# Binding a nuclear transport factor 2 family protein

The target is a nuclear transport factor 2 family protein from Bacteroidota.

Target sequence: MKLKYALIPLIGLFYSCQTEADDTSSIDAFEKNSATVMAYLNGFQKESLDYDALFSENAIMLNTKIGATIDSIPIADIKLMDQAEWDLYDFEILGEINLLPGVNSKTKKVDGSVRYYGTWRTTKAATDSTPEIQTDVRLYESFDFDEAGKIRYQQFYGDLTASDNILEGK

Starting minibinder sequence: MSLLLAFLERRKSEEEAESKFKSAVDKAVAAGEISEVNAKNMKRLFSKKAKRYWEGRDVSDKAFEALPGYDEDLYRRIMSQ

Predicted structure:
Amino acid sequence: MKLKYALIPLIGLFYSCQTEADDTSSIDAFEKNSATVMAYLNGFQKESLDYDALFSENAIMLNTKIGATIDSIPIADIKLMDQAEWDLYDFEILGEINLLPGVNSKTKKVDGSVRYYGTWRTTKAATDSTPEIQTDVRLYESFDFDEAGKIRYQQFYGDLTASDNILEGK
Amino acid sequence: MSLLLAFLERRKSEEEAESKFKSAVDKAVAAGEISEVNAKNMKRLFSKKAKRYWEGRDVSDKAFEALPGYDEDLYRRIMSQ
């Protein structure tokens, strides 16, 4: 009596494991990239950012203010803008920092990108002739990353022009 | 050439620079040479500049010159210490 064995196809199990690993990999990327965003958000409030550690060399930022250039703003210009802002104002996040995983617009799946909704307080110091002025702006920020986990693209959405007008008395 | 840069270069640490600058400004307040509000603004701005300097970033006098109530002679005297 000869026992014949049948080849058991394990392909379905491999496909299932690969699908689960892909989802887990995107969530792990989100958690790692969230640490980078936290370092950015905290560092901005402390006015001390390690741009080389946080941003890719070719990182760009989108500004949504009316009358601003909508085109890419390179990281070198962002560094100069941040220093000018910090000379004029102090910045503080109000409440807890909540980060959400982003969904890719083409694949409709979590892709390791990070989304942030929050309130930023900007303070202009009092002078002999003017009181302290504060604005609270609700912001949405979107962060996309390179393969090294550095920010390569950042977007801002909020009522930034109204804030600027209040701070500068316009 | 920058007065601020020269002031910072004479210091061993950010903490020493802060203490020296604050003491000079507090003396100017006591002498009636600057208001308490303007002194507070000078101290706030100096803290930012000192932090930048010890992080290896560029600093200049421009932001001080733009402060409301800027007094060039007082600034020169403070930064000469």

Every structure and effect described here is a prediction, and none comes from a binding measurement.

## Helix 3 and the target's loops

The first trial, Val37Arg, is predicted to impair binding severely. Val37, in binder helix 3, rests against target Thr127, whereas the arginine variant has no reliable bound structure. A long, charged side chain probably suits this small contact poorly, despite the nearby target Asp128.

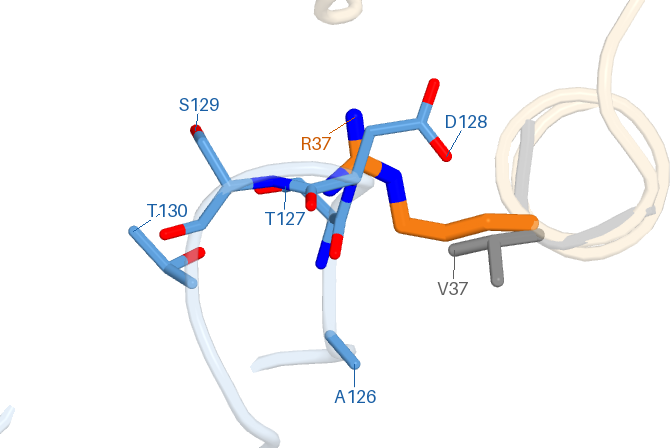
Val37Arg overlaid on the earlier pose, with the old side chain gray, the new one orange and target residues, including Thr127 and Asp128, blue. Throughout, dashed lines are the polar contacts of just the one model drawn; a bond that most other predictions lack is treated as absent in the text.

With Val37Gln + Asn41Thr, predicted affinity is lower. In the parent sequence, the best design so far, Val37 meets target Thr127 and Asn41 hydrogen-bonds to the backbone of target Ala126. Glutamine may be too polar, or threonine too short, but the variant's placement is uncertain and the two effects cannot be separated.

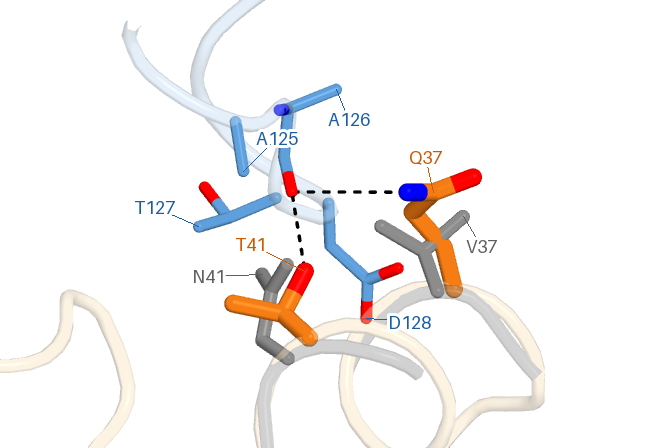
Val37Gln + Asn41Thr beside target Ala125 through Asp128.

Arg44Phe brings a large predicted loss. From helix 3, Arg44 forms a salt bridge with target Asp90 and hydrogen bonds to the target backbone at Asp87 and Tyr89. Phenylalanine has neither the charge nor the donor groups for this, which may explain why no convincing complex emerges.

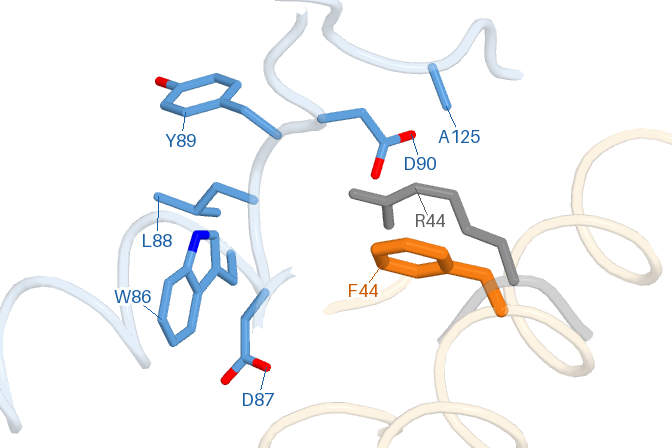
Arg44Phe overlaid on the earlier pose, near target Asp87, Tyr89 and Asp90.

The Lys51Glu variant is predicted to bind far more weakly. Lys51, farther along the same helix, hydrogen-bonds to the backbone of target Lys46. The variant cannot be placed reliably, but glutamate is unable to donate to a backbone carbonyl and may be repelled by target Glu47.

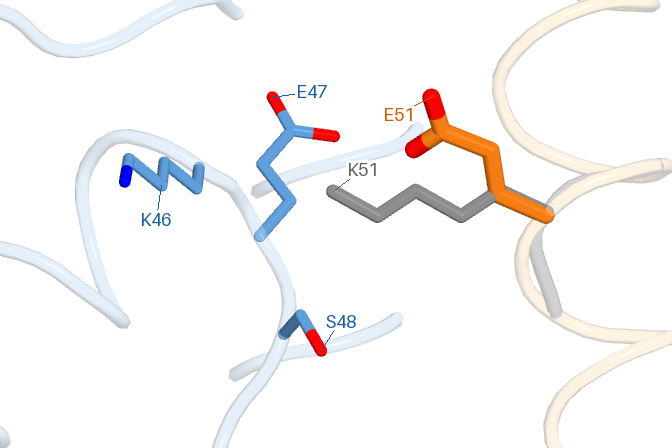
Lys51Glu overlaid on the earlier pose, near target Lys46, Glu47 and Ser48.

Val37Ile is predicted to improve binding and enters the parent sequence. Like valine, isoleucine lies against target Thr127. It keeps the branched, nonpolar character that arginine and glutamine lack, and its extra carbon plausibly fills the contact better.

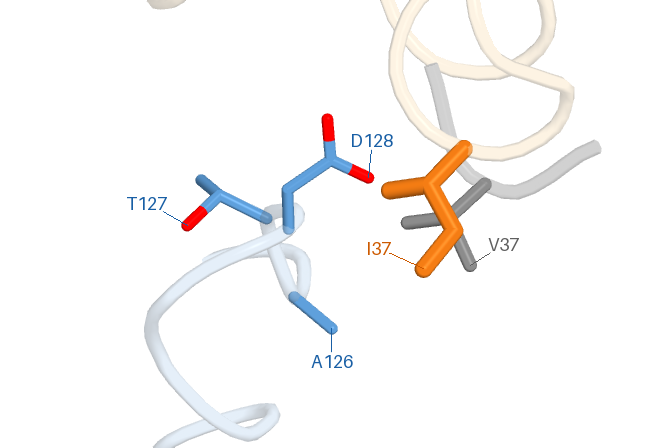
Val37Ile beside target Ala126, Thr127 and Asp128.

## Helix 3 and its flanking segments

Lys48His + Glu55Leu is predicted to diminish binding sharply. In the parent sequence, Lys48 of helix 3 forms salt bridges with target Glu47 and Asp90 and hydrogen-bonds to the target backbone at Trp86 and Tyr89. Binder Glu55 hydrogen-bonds to target Ser48. Histidine is shorter than lysine and mostly neutral, and leucine has no polar side-chain group, so either could account for the poorly defined complex.

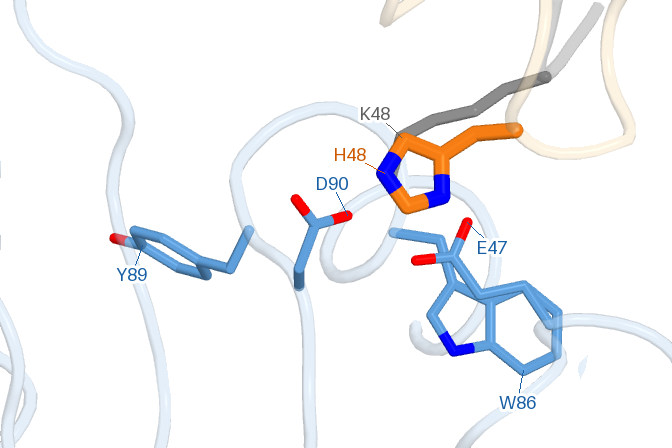
Lys48His overlaid on the earlier pose, among target Glu47, Trp86, Tyr89 and Asp90.

Glu14Lys + Glu36Pro gives a predicted gain, and both replacements are kept. Neither position 14 in helix 2 nor position 36 in helix 3 touches the target consistently, before or after, so contacts do not explain the result. A more positive binder may suit this acidic site, or proline may stabilize the start of helix 3.

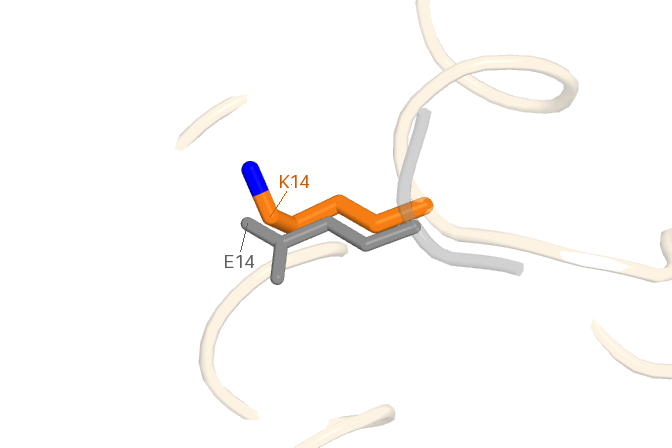
Glu14Lys, with no target residue close enough to be drawn.

Predicted affinity is higher with Arg57Asn, which is carried forward. In the parent sequence, this loop arginine hydrogen-bonds to the backbone of target Leu49, while asparagine bonds to target Lys79 instead. Its neutral amide can accept a hydrogen bond from lysine, as an arginine side chain cannot, and this may underlie the gain.

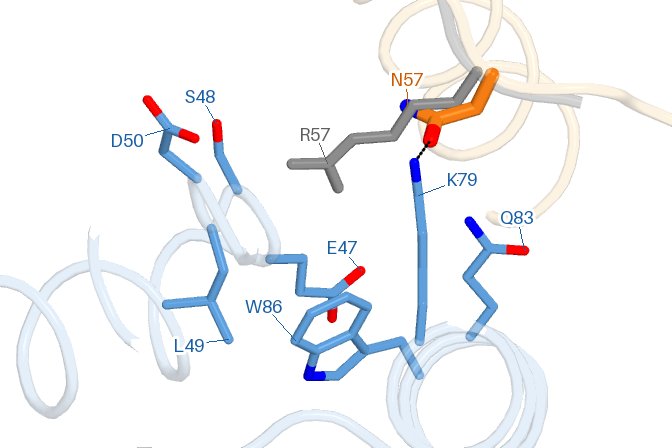
Arg57Asn with target residues including Leu49, Lys79 and Gln83.

## Charged side chains near target Glu47 and Ser48

Glu55Lys is predicted to impair binding greatly. Lysine preserves the hydrogen bond to target Ser48, yet binder Arg44 loses its bonds to the target backbone at Asp87 and Tyr89. Reversing the charge may shift how the helix sits, so a preserved local contact can conceal a cost several turns away.

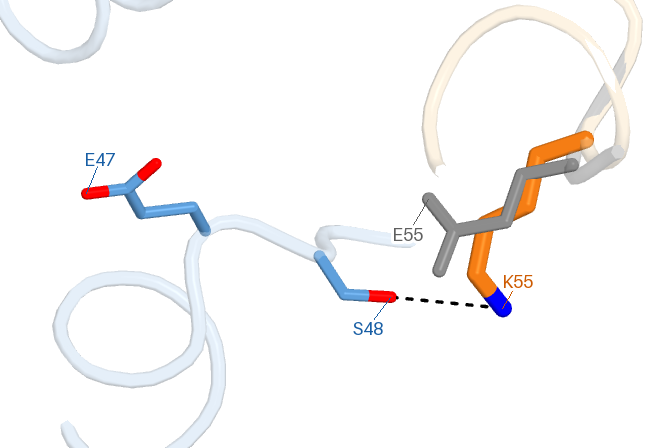
Glu55Lys beside target Glu47 and Ser48.

For Lys48Glu, predicted affinity is much lower. Binder Lys48 lies against target Glu47 and Trp86, bonds to the latter's backbone and pairs with the charges of target Glu47 and Asp90. Glutamate would put a negative charge between these carboxylates, a likely reason that the variant finds no dependable binding arrangement.

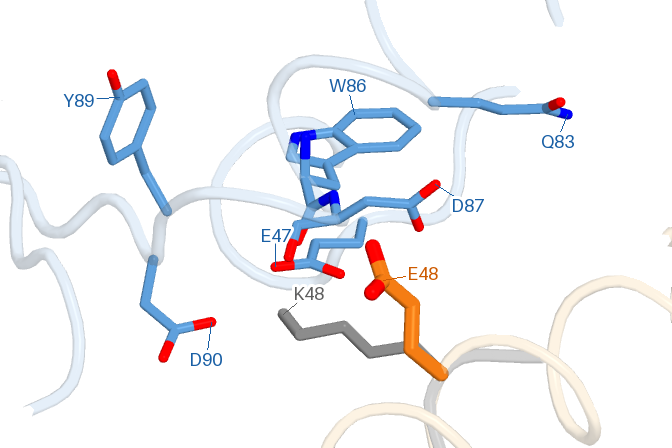
Lys48Glu overlaid on the earlier pose, near target Glu47, Trp86 and Asp90.

The next trial, Lys48Pro + Lys51Asp, produces a large predicted loss. It removes both the lysine that bridges target Glu47 and Asp90 and the one that reaches the backbone of target Lys46. A mid-helix proline may also distort the binder, although the modelled complex is too uncertain to show this.

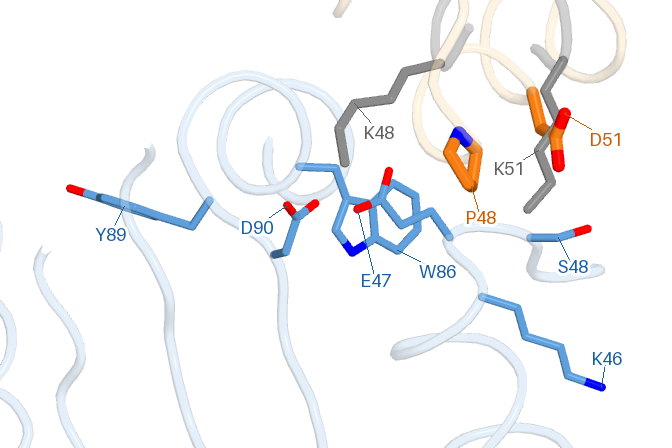
Lys48Pro + Lys51Asp overlaid on the earlier pose, near target Lys46, Glu47, Trp86 and Asp90.

With Lys48Arg + Pro68Asp, the design is predicted to bind far more weakly. Its position on the target is unresolved. Arginine retains the positive charge but may fit less well between target Glu47 and Asp90. Aspartate, meanwhile, replaces a loop proline that rests on target Thr127. Because both change together, the trial does not show whether arginine alone is tolerated.

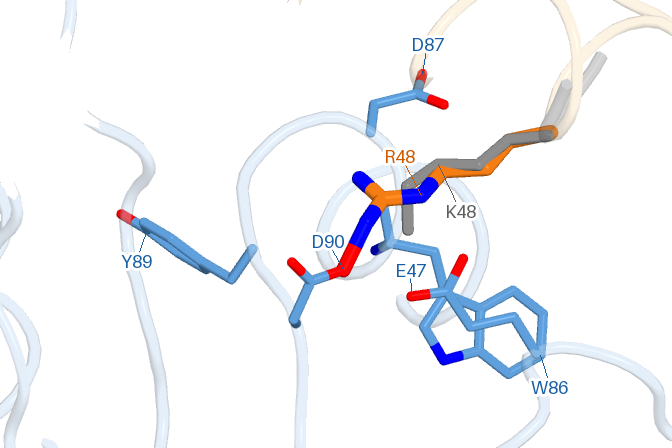
Lys48Arg among target Glu47, Trp86, Asp87, Tyr89 and Asp90.

## In and around the polar face of helix 3

Ile34Met + Phe46Gly is predicted to boost binding, and the pair joins the parent sequence. Neither loop position 34 nor helix position 46 has a persistent target contact in either design, but binder Asn57 gains a hydrogen bond to target Gln83. Altered packing within the binder could be responsible, though neither replacement can be credited individually.

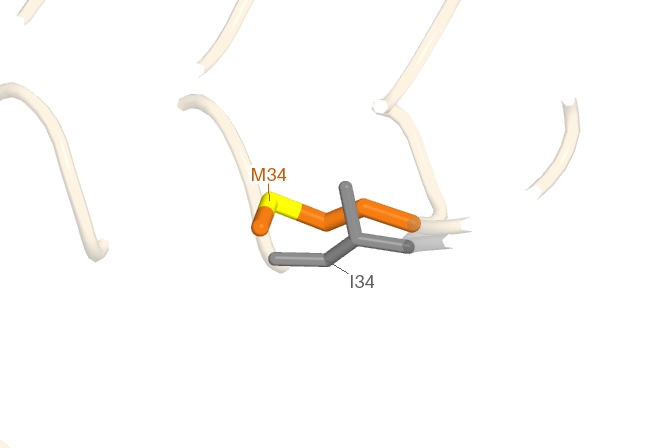
Ile34Met, with no target residue near enough to appear.

Arg44Asn + Glu55Gln is predicted to diminish binding greatly. Binder Arg44 now bonds to the target backbone at Trp86, Asp87 and Tyr89 and pairs with target Asp90, a network probably beyond a short, neutral asparagine. Glutamine might keep the bond from position 55 to target Ser48, but it gives up the charge. No trustworthy structure is available to distinguish these effects.

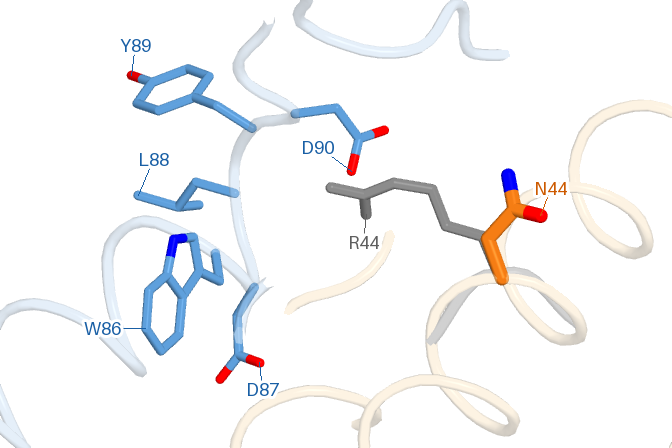
Arg44Asn overlaid on the earlier pose, beside target Trp86 through Asp90.

Arg52Gln + Glu55Ser leaves predicted affinity much lower. In helix 3, Gln52 still touches target Gln83 but lacks arginine's salt bridges to target Glu47 and Asp87, while Ser55 keeps the bond to target Ser48. Binder Asn38 releases target Asp128, and binder Arg44 loses its backbone bonds to target Trp86 and Asp87. A new bond from binder Lys48 to the backbone of target Tyr89 apparently cannot compensate.

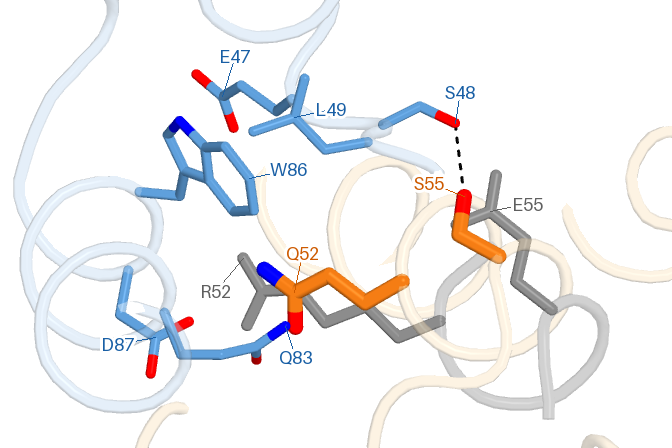
Arg52Gln + Glu55Ser near target Glu47, Ser48, Gln83 and Asp87.

Lys51Asn + Glu55Lys results in a large predicted loss. The shorter Asn51 only grazes target Lys46, and Lys55 leans on target Ser48 without a hydrogen bond. Binder Lys48 and Arg52 gain bonds to the target's Tyr89 backbone and Gln83, respectively, but binder Asn38 and Arg44 lose the same bonds as in the previous trial. This end of helix 3 seems to influence the seating of the rest.

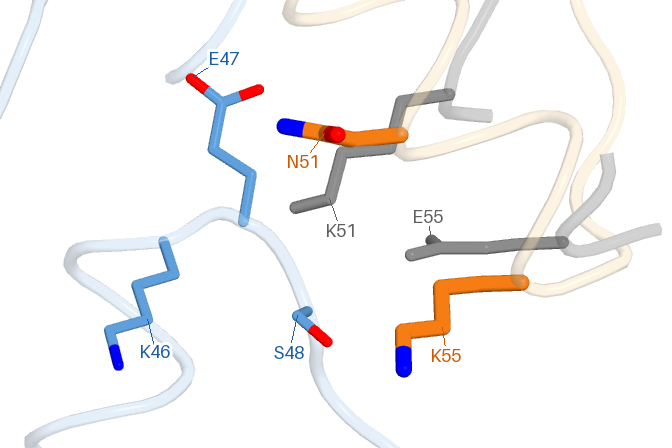
Lys51Asn + Glu55Lys beside target Lys46, Glu47 and Ser48.

Asn38His + Lys48Phe is predicted to impair binding severely. Histidine may not reproduce the hydrogen bond from binder Asn38 to target Asp128, and phenylalanine cannot form salt bridges with target Glu47 and Asp90. Either could contribute, and the variant's own contacts remain uncertain.

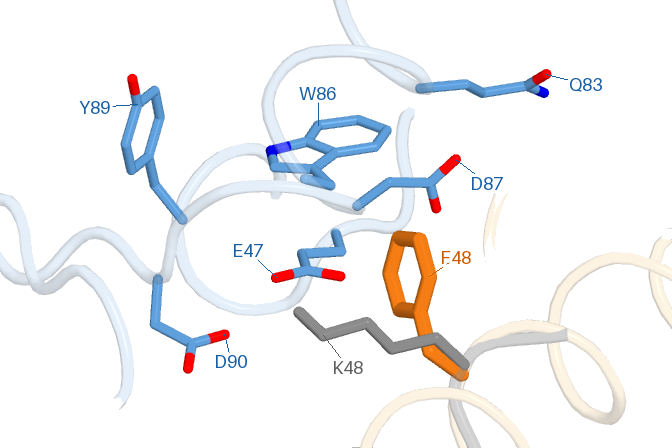
Lys48Phe overlaid on the earlier pose, near target Glu47, Trp86 and Asp90.

## The interface as a whole

The best design carries Glu14Lys + Ile34Met + Glu36Pro + Val37Ile + Phe46Gly + Arg57Asn. It is predicted to bind far more tightly than the starting design, and its interface is modelled with confidence.

Final sequence: MSLLLAFLERRKSKEEAESKFKSAVDKAVAAGEMSPINAKNMKRLGSKKAKRYWEGNDVSDKAFEALPGYDEDLYRRIMSQ

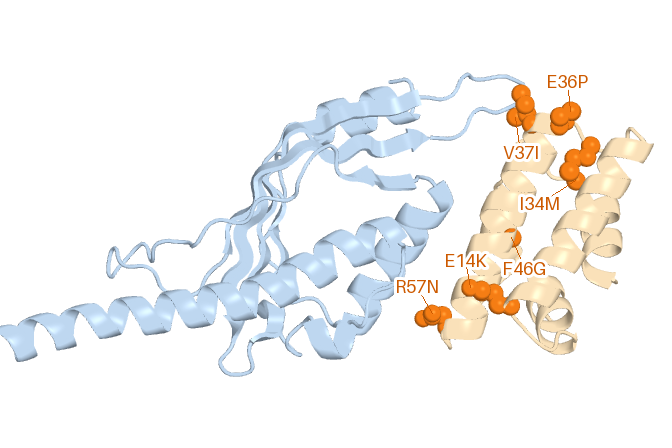
The final complex, with the target pale blue, the binder pale orange and side chains that differ from the start as orange spheres.

The predictions favor a helix that presents long, positive hydrogen-bond donors to the target's carboxylates and exposed backbone. Binder Arg44, Lys48, Lys49 and Arg52 together engage target Glu47, Asp87 and Asp90, while binder Lys51 reaches the backbone of target Lys46.

At one edge, the favored arrangement places nonpolar Ile37 and Pro68 against target Thr127, with the binder's small polar Ser35 and Asn38 bonding to target Asp128. At the other, it pairs binder Glu55 with target Ser48, and binder Asn57 with target Lys79 and Gln83. Positions without direct contacts can also yield predicted gains.

Single replacements argue against arginine at binder position 37, phenylalanine at 44 and charge reversal at 48, 51 or 55. Changes at 38, 41, 52 and 68 also accompany predicted losses, but these are tried only in pairs, so the case against them is less certain.